The target was alpha/beta-tubulin-N-acetyltransferase 9.

Target sequence: MIQTMKINQNTVLQGKRVALVPYMSAHVPRYHEWMKSEELQRLTASEPLSLEQEYEMQCSWREDADKCTFIILDAEKWSSQKATEEDCMVGDVNLFLTNSEDPTVGEIEIMIAEPNYRGRGFGKEATLIMMFYGITHLGLTTFEAKIKLENETSIGMFKKIHFQEVW

Starting minibinder sequence: MVLRFDVGENAGLLEFEFDPDAETDEDGKIKAQEVIIRLYNDDDDDDDDDDDDYEITVTVIFKF

All structures described here, like all gains, losses and neutral effects, were computational estimates rather than measurements.

## Design 1: Lys63Leu

The predicted effect of Lys63Leu on binding was neutral. In the binder's C-terminal loop, lysine had rested against target Asn10 and formed a backbone hydrogen bond with it. Leucine preserved both interactions and reached target Val12, while binder Val58 lost contact with target Gln14. The starting design remained the reference, the best design so far.

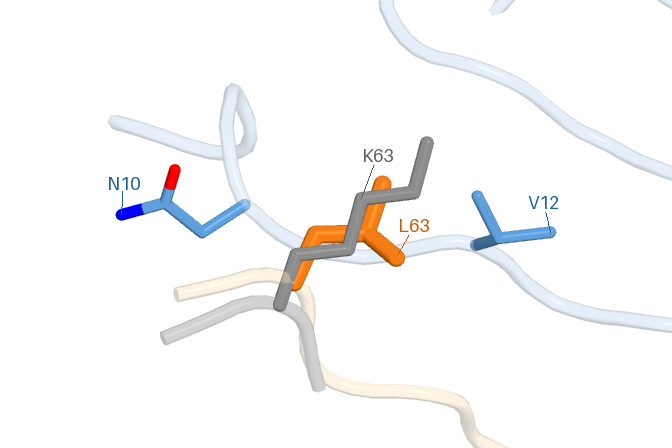
Lys63Leu, with the old side chain in gray, the new one in orange and target Asn10 and Val12 in blue. In every panel, a dashed line is a polar contact in that particular model; the discussion ignores those that don't recur across predictions.

## Design 2: Asn41Lys

Asn41Lys was of interest because it left predicted binding essentially unchanged. Both side chains at this loop position only grazed target His162, so the added charge apparently found no partner. The substitution was not retained.

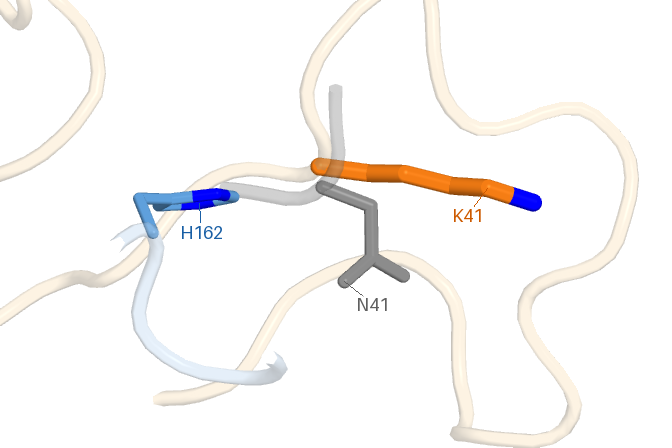
Asn41Lys beside target His162.

## Design 3: Thr59His

The outcome of Thr59His was a predicted loss of binding, and threonine was kept. The backbone hydrogen bond from this fourth-strand position to target Gln14 survived. Binder Val58 lost contact with that glutamine, while binder Phe18 and Ile37 gained target Thr136 and Leu128, respectively. These changes offered no clear explanation, although β-branched threonine may have supported the strand better.

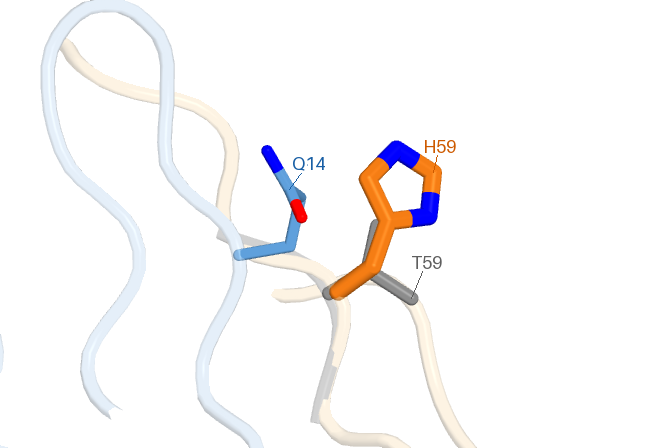
Thr59His with target Gln14.

## Design 4: Phe62Tyr

For Phe62Tyr, the computed outcome for target engagement was an improvement. Phenylalanine, in the fourth strand, had only brushed target Asn10, Thr11 and His137. Tyrosine formed a hydrogen bond with that histidine, suggesting that its hydroxyl gave a loosely placed ring a specific partner. Although binder Ile61 no longer packed against target Val12, this design became the reference.

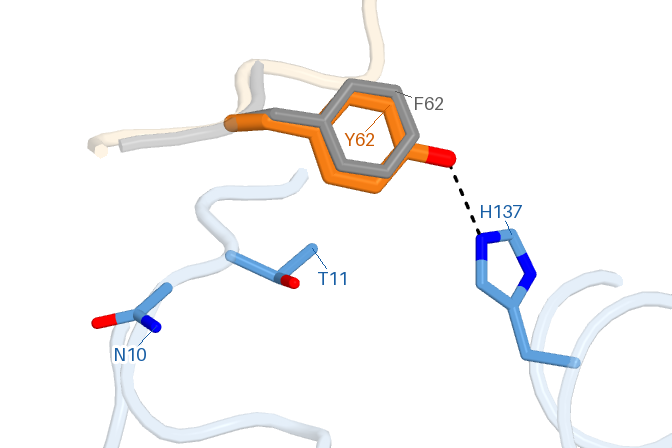
Phe62Tyr near target Asn10, Thr11 and His137.

## Design 5: Positions 1, 4, 5 and 35

The combined effect of Met1Lys, Arg4Met, Phe5Trp and Val35Tyr on predicted binding was negative, and none was kept. In the binder's first strand, Lys1 formed a salt bridge with target Glu165 but lay near the like-charged target Lys159. Binder Met4 lost contact with target Thr142, whereas Trp5 reached target Ile135 and hydrogen-bonded to the backbone of target Ile161. Binder Tyr35 still met target Phe132.

Meanwhile, binder Leu3 lost its packing against target Ile155, Phe158 and Lys159. This may have outweighed the new interactions, although no single substitution could be blamed.

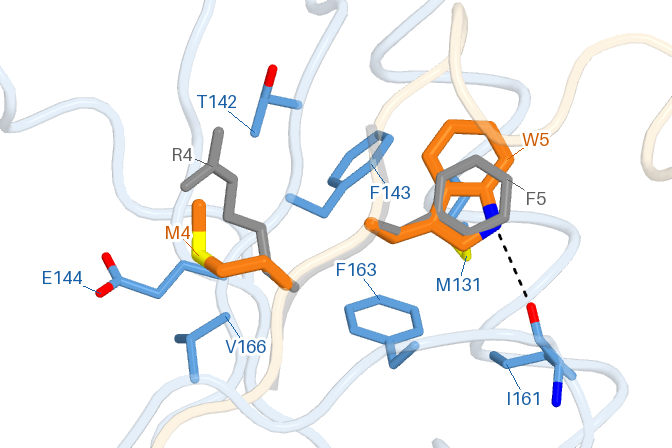
Phe5Trp and Arg4Met among target residues including Met131, Thr142, Glu144 and Ile161.

## Design 6: Lys63Leu

Lys63Leu, now alongside Tyr62, was informative in that it did not move predicted binding. Leucine kept the backbone bond to target Asn10 and added packing against target Asn10 and Val12, perhaps too peripherally to matter. The reference stood.

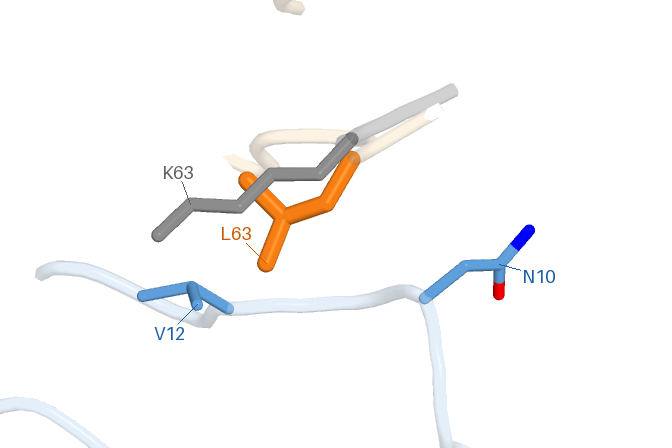
Lys63Leu with target Asn10 and Val12.

## Design 7: Ile56Val

The outcome of Ile56Val was no real change in predicted binding. From the fourth strand, isoleucine had touched Glu125, Leu128 and Ile129 on a target helix. The shorter valine gave up target Leu128 but remained hydrophobic and β-branched, which seemed sufficient. Isoleucine stayed in the reference.

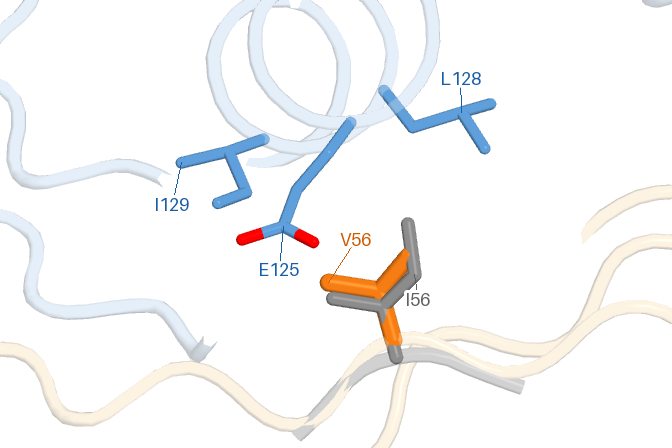
Ile56Val facing target Glu125, Leu128 and Ile129.

## Design 8: Asp49Pro

With Asp49Pro, modelled engagement of the target was unchanged. Neither residue made a lasting target contact from this acidic loop, which appeared to tolerate a stiffer backbone and less charge. Proline was not adopted.

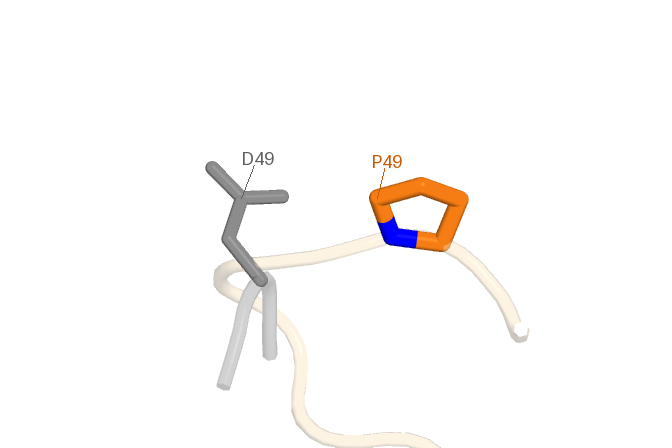
Asp49Pro, with the old binder superimposed on the new pose and no target residue near enough to draw.

## Design 9: Positions 3, 4, 5 and 62

The joint effect of Leu3Gln, Arg4Leu, Phe5Tyr and Tyr62Glu on computed binding was negative, and the set was discarded. The pose shifted as the first strand slipped along the target: binder positions 3, 4 and 5 exchanged their backbone partners, target Ala145, Gln164 and Phe143, for Ile147, Val166 and Ala145. Binder Met1 lost its own bond to target Ile147.

More polar side chains at positions 3 and 5 may have suited their original, largely hydrophobic sites poorly. However, binder Glu62 also hydrogen-bonded to target Thr11 in place of His137, so the causes could not be separated.

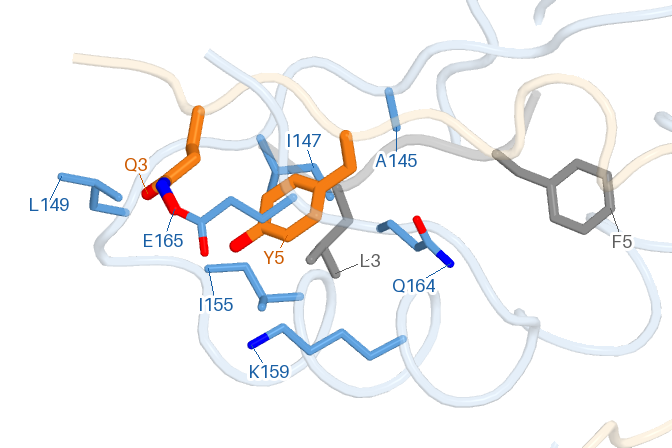
Phe5Tyr and Leu3Gln near target Ala145, Ile147, Ile155 and Glu165, with the old binder superimposed on the new pose.

## Design 10: Positions 6, 18, 54 and 62

Asp6Gln, Phe18Gln, Tyr54Asp and Tyr62Leu merited attention because together they impaired predicted binding. Binder Gln18 and Asp54 lost the contacts their aromatic predecessors had made with target Phe132 and Lys124, respectively. Binder Leu62 traded the hydrogen bond to target His137 for packing against target Leu13 and Phe132, and binder Gln6 settled against target Thr142. Other contacts rearranged, but the gains apparently did not replace what the rings had supplied. None of the substitutions was carried forward.

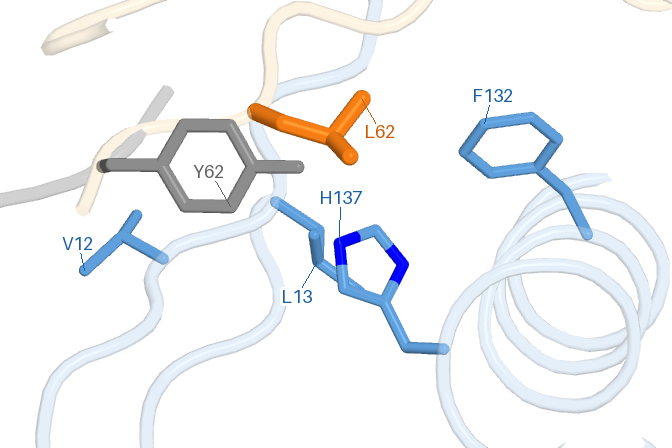
Tyr62Leu with target Val12, Leu13, Phe132 and His137, the old binder overlaid on the new pose.

## Design 11: Positions 1, 2, 37 and 61

The outcome of Met1Phe, Val2Ala, Ile37Trp and Ile61Gly was a large predicted loss of binding, and the reference stood. Binder Met1, Val2 and Ile61 had made backbone bonds to target Ile147, Val166 and Val12, respectively, and binder Ile37 had lain against target Ile129 and Phe132. The new binder could not be placed reliably, leaving its contacts unknown. Alanine and glycine may have weakened the strands, or the larger rings may have crowded the interface.

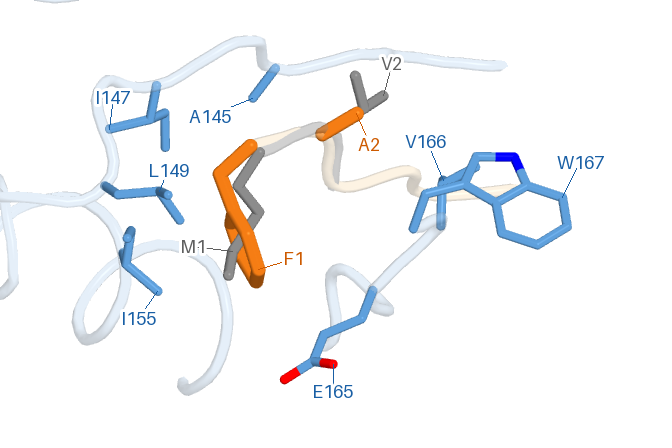
Met1Phe and Val2Ala with target residues including Ile147, Leu149, Glu165 and Val166.

## Design 12: Positions 6, 13, 16 and 62

For Asp6Ser, Leu13Tyr, Phe16Tyr and Tyr62Pro, the computed outcome for target engagement was a large loss, and all were discarded. Contacts at binder positions 6 and 13 changed little, but binder Tyr16 lost target Thr136, and binder Phe5 no longer packed against target Phe143. Binder Pro62 lacked the bond to target His137 and, having no backbone amide hydrogen, may have disturbed the fourth strand, although its contribution was not isolated.

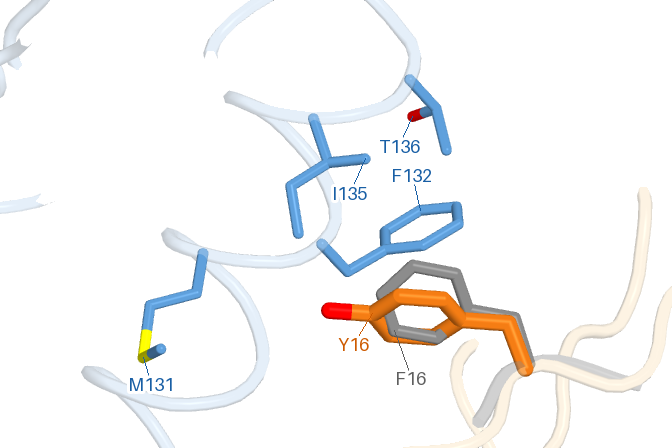
Phe16Tyr beside target Met131, Phe132, Ile135 and Thr136.

## Design 13: Phe64Gln

The predicted effect of Phe64Gln on binding was positive, and this design became the reference. The terminal phenylalanine had made no persistent target contact, and glutamine only skimmed target Asn10. A polar residue may have suited the chain end better, but the contacts did not explain the gain.

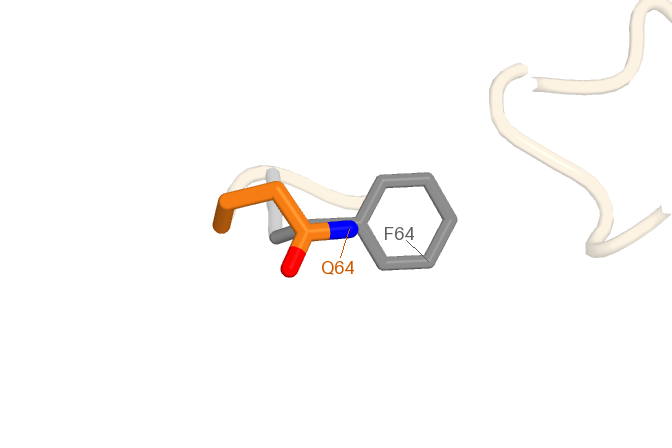
Phe64Gln, with no target residue close enough to show.

## Design 14: Ile56Val

Ile56Val was worth noting on this reference because it again left predicted binding about the same. As before, valine held target Glu125 and Ile129 but lost Leu128, suggesting that this last contact was dispensable. It was not retained.

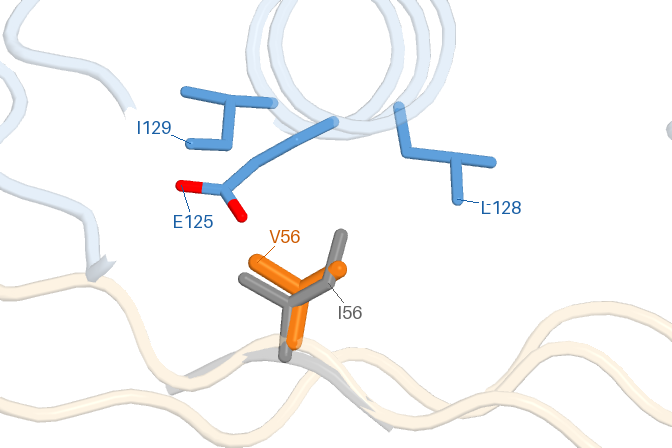
Ile56Val with target Glu125, Leu128 and Ile129.

## Design 15: Positions 22, 32, 41 and 43

The outcome of Ala22Pro, Ala32Lys, Asn41Lys and Asp43Pro was a predicted gain in binding, and all four entered the reference. Loop positions 22 and 43 and third-strand position 32 had no stable target contact before or after, while position 41 still only grazed target His162.

The contacts therefore did not account for the gain. The prolines may have stiffened the loops, or reducing the binder's strong negative charge may have helped. Asn41Lys alone had been neutral in the starting design, and no single substitution could be credited.

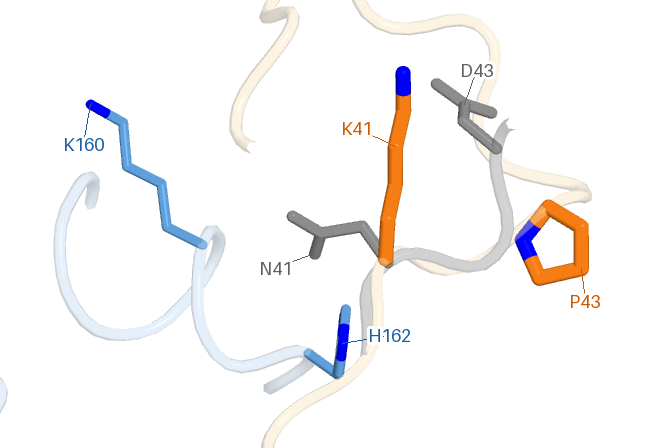
Asn41Lys and Asp43Pro near target Lys160 and His162.

## Design 16: Asp49Pro

Asp49Pro produced no change in modelled engagement of the target. Neither residue held a target contact, and a further loop proline apparently offered no benefit in itself. Aspartate was kept.

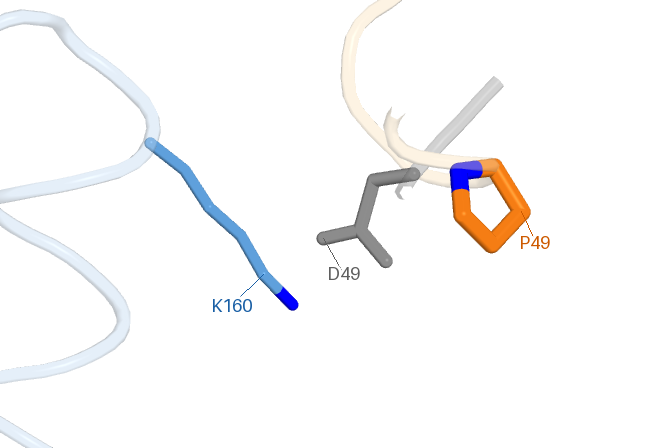
Asp49Pro with target Lys160.

## Design 17: Lys63Leu

The effect of Lys63Leu on predicted binding was once more neutral, and lysine stayed. Leucine added packing against target Asn10 and Val12, but the backbone bond to Asn10, which either residue could supply, seemed to be this position's main contribution.

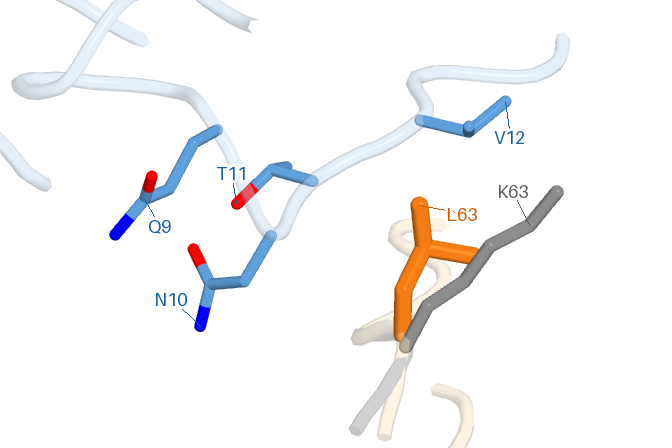
Lys63Leu alongside target Gln9, Asn10, Thr11 and Val12.

## Design 18: Asp52Glu

Asp52Glu was instructive in that computed binding did not move. It lengthened a loop side chain while preserving its charge, and neither form engaged the target consistently. The reference was unchanged.

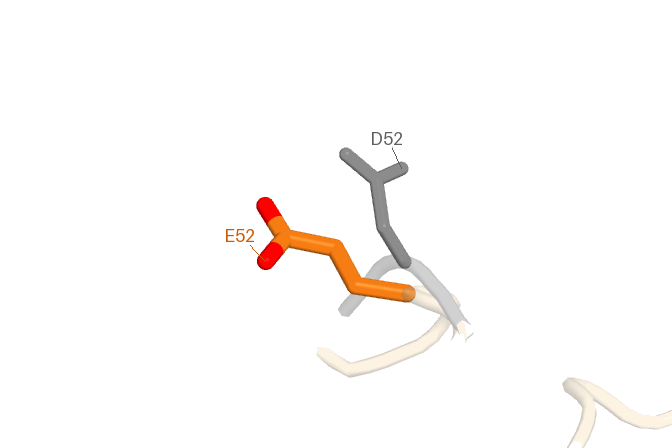
Asp52Glu, with no target residue within drawing range.

## Design 19: Positions 3, 6, 35 and 54

The outcome of Leu3Lys, Asp6Phe, Val35Ala and Tyr54Phe was a large predicted loss of binding, and the set was rejected. Binder Lys3 lost the backbone bond to target Ala145 and all of leucine's packing, including that against target Ile155, Phe158 and Phe163. Binder Phe6 lost the hydrogen bond to target Thr142, and binder Phe54 left target Lys124 and Leu128, although binder Ala35 still touched target Phe132.

The pose shifted, and binder Met1 lost its bond to target Ile147. Placing a charge in the hydrophobic site of position 3 was a plausible cause, but was not tested alone.

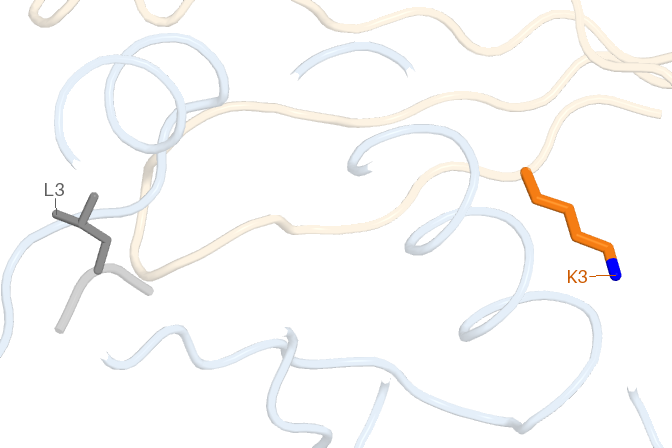
Leu3Lys, with the old binder overlaid on the new pose and no target residue close enough to draw.

## The final design and the target's preferences

Design 15 was the best overall, with far better predicted binding than the start. It carried Ala22Pro, Ala32Lys, Asn41Lys, Asp43Pro, Phe62Tyr and Phe64Gln.

Final sequence: MVLRFDVGENAGLLEFEFDPDPETDEDGKIKKQEVIIRLYKDPDDDDDDDDDDYEITVTVIYKQ

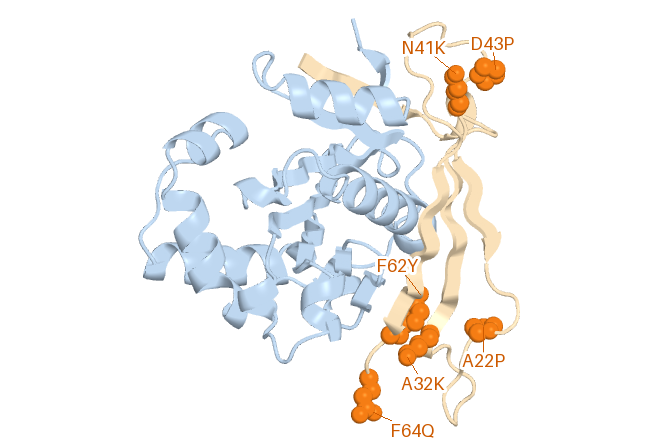
The final complex, with the target in pale blue, the binder in pale orange and side chains that differ from the start as orange spheres.

The predictions favored a binder that paired its backbone with the target at both ends. Binder residues 1 to 7 ran along target Thr141 to Ile147 and Gln164 to Val166, while binder Thr59, Ile61 and Lys63 bonded to target Gln14, Val12 and Asn10.

Hydrophobic side chains filled out the modelled interface. Binder Met1 and Leu3 met target Ile155, and binder Phe5 met target Met131 and Phe163. Binder Phe16, Phe18, Val35, Ile37 and Val60 gathered around target Phe132. Single substitutions favored tyrosine over phenylalanine at binder position 62, where it bonded to target His137, threonine over histidine at 59, and glutamine over phenylalanine at 64. Isoleucine or valine served at 56, and lysine or leucine at 63. The prolines and lysines outside the main interface were favored as a group.

The predictions argued against polar or charged residues at binder positions 3 and 18, larger rings at 5 and 37, and glycine or proline in the fourth strand. These cautions were less certain, because each came from designs with several substitutions.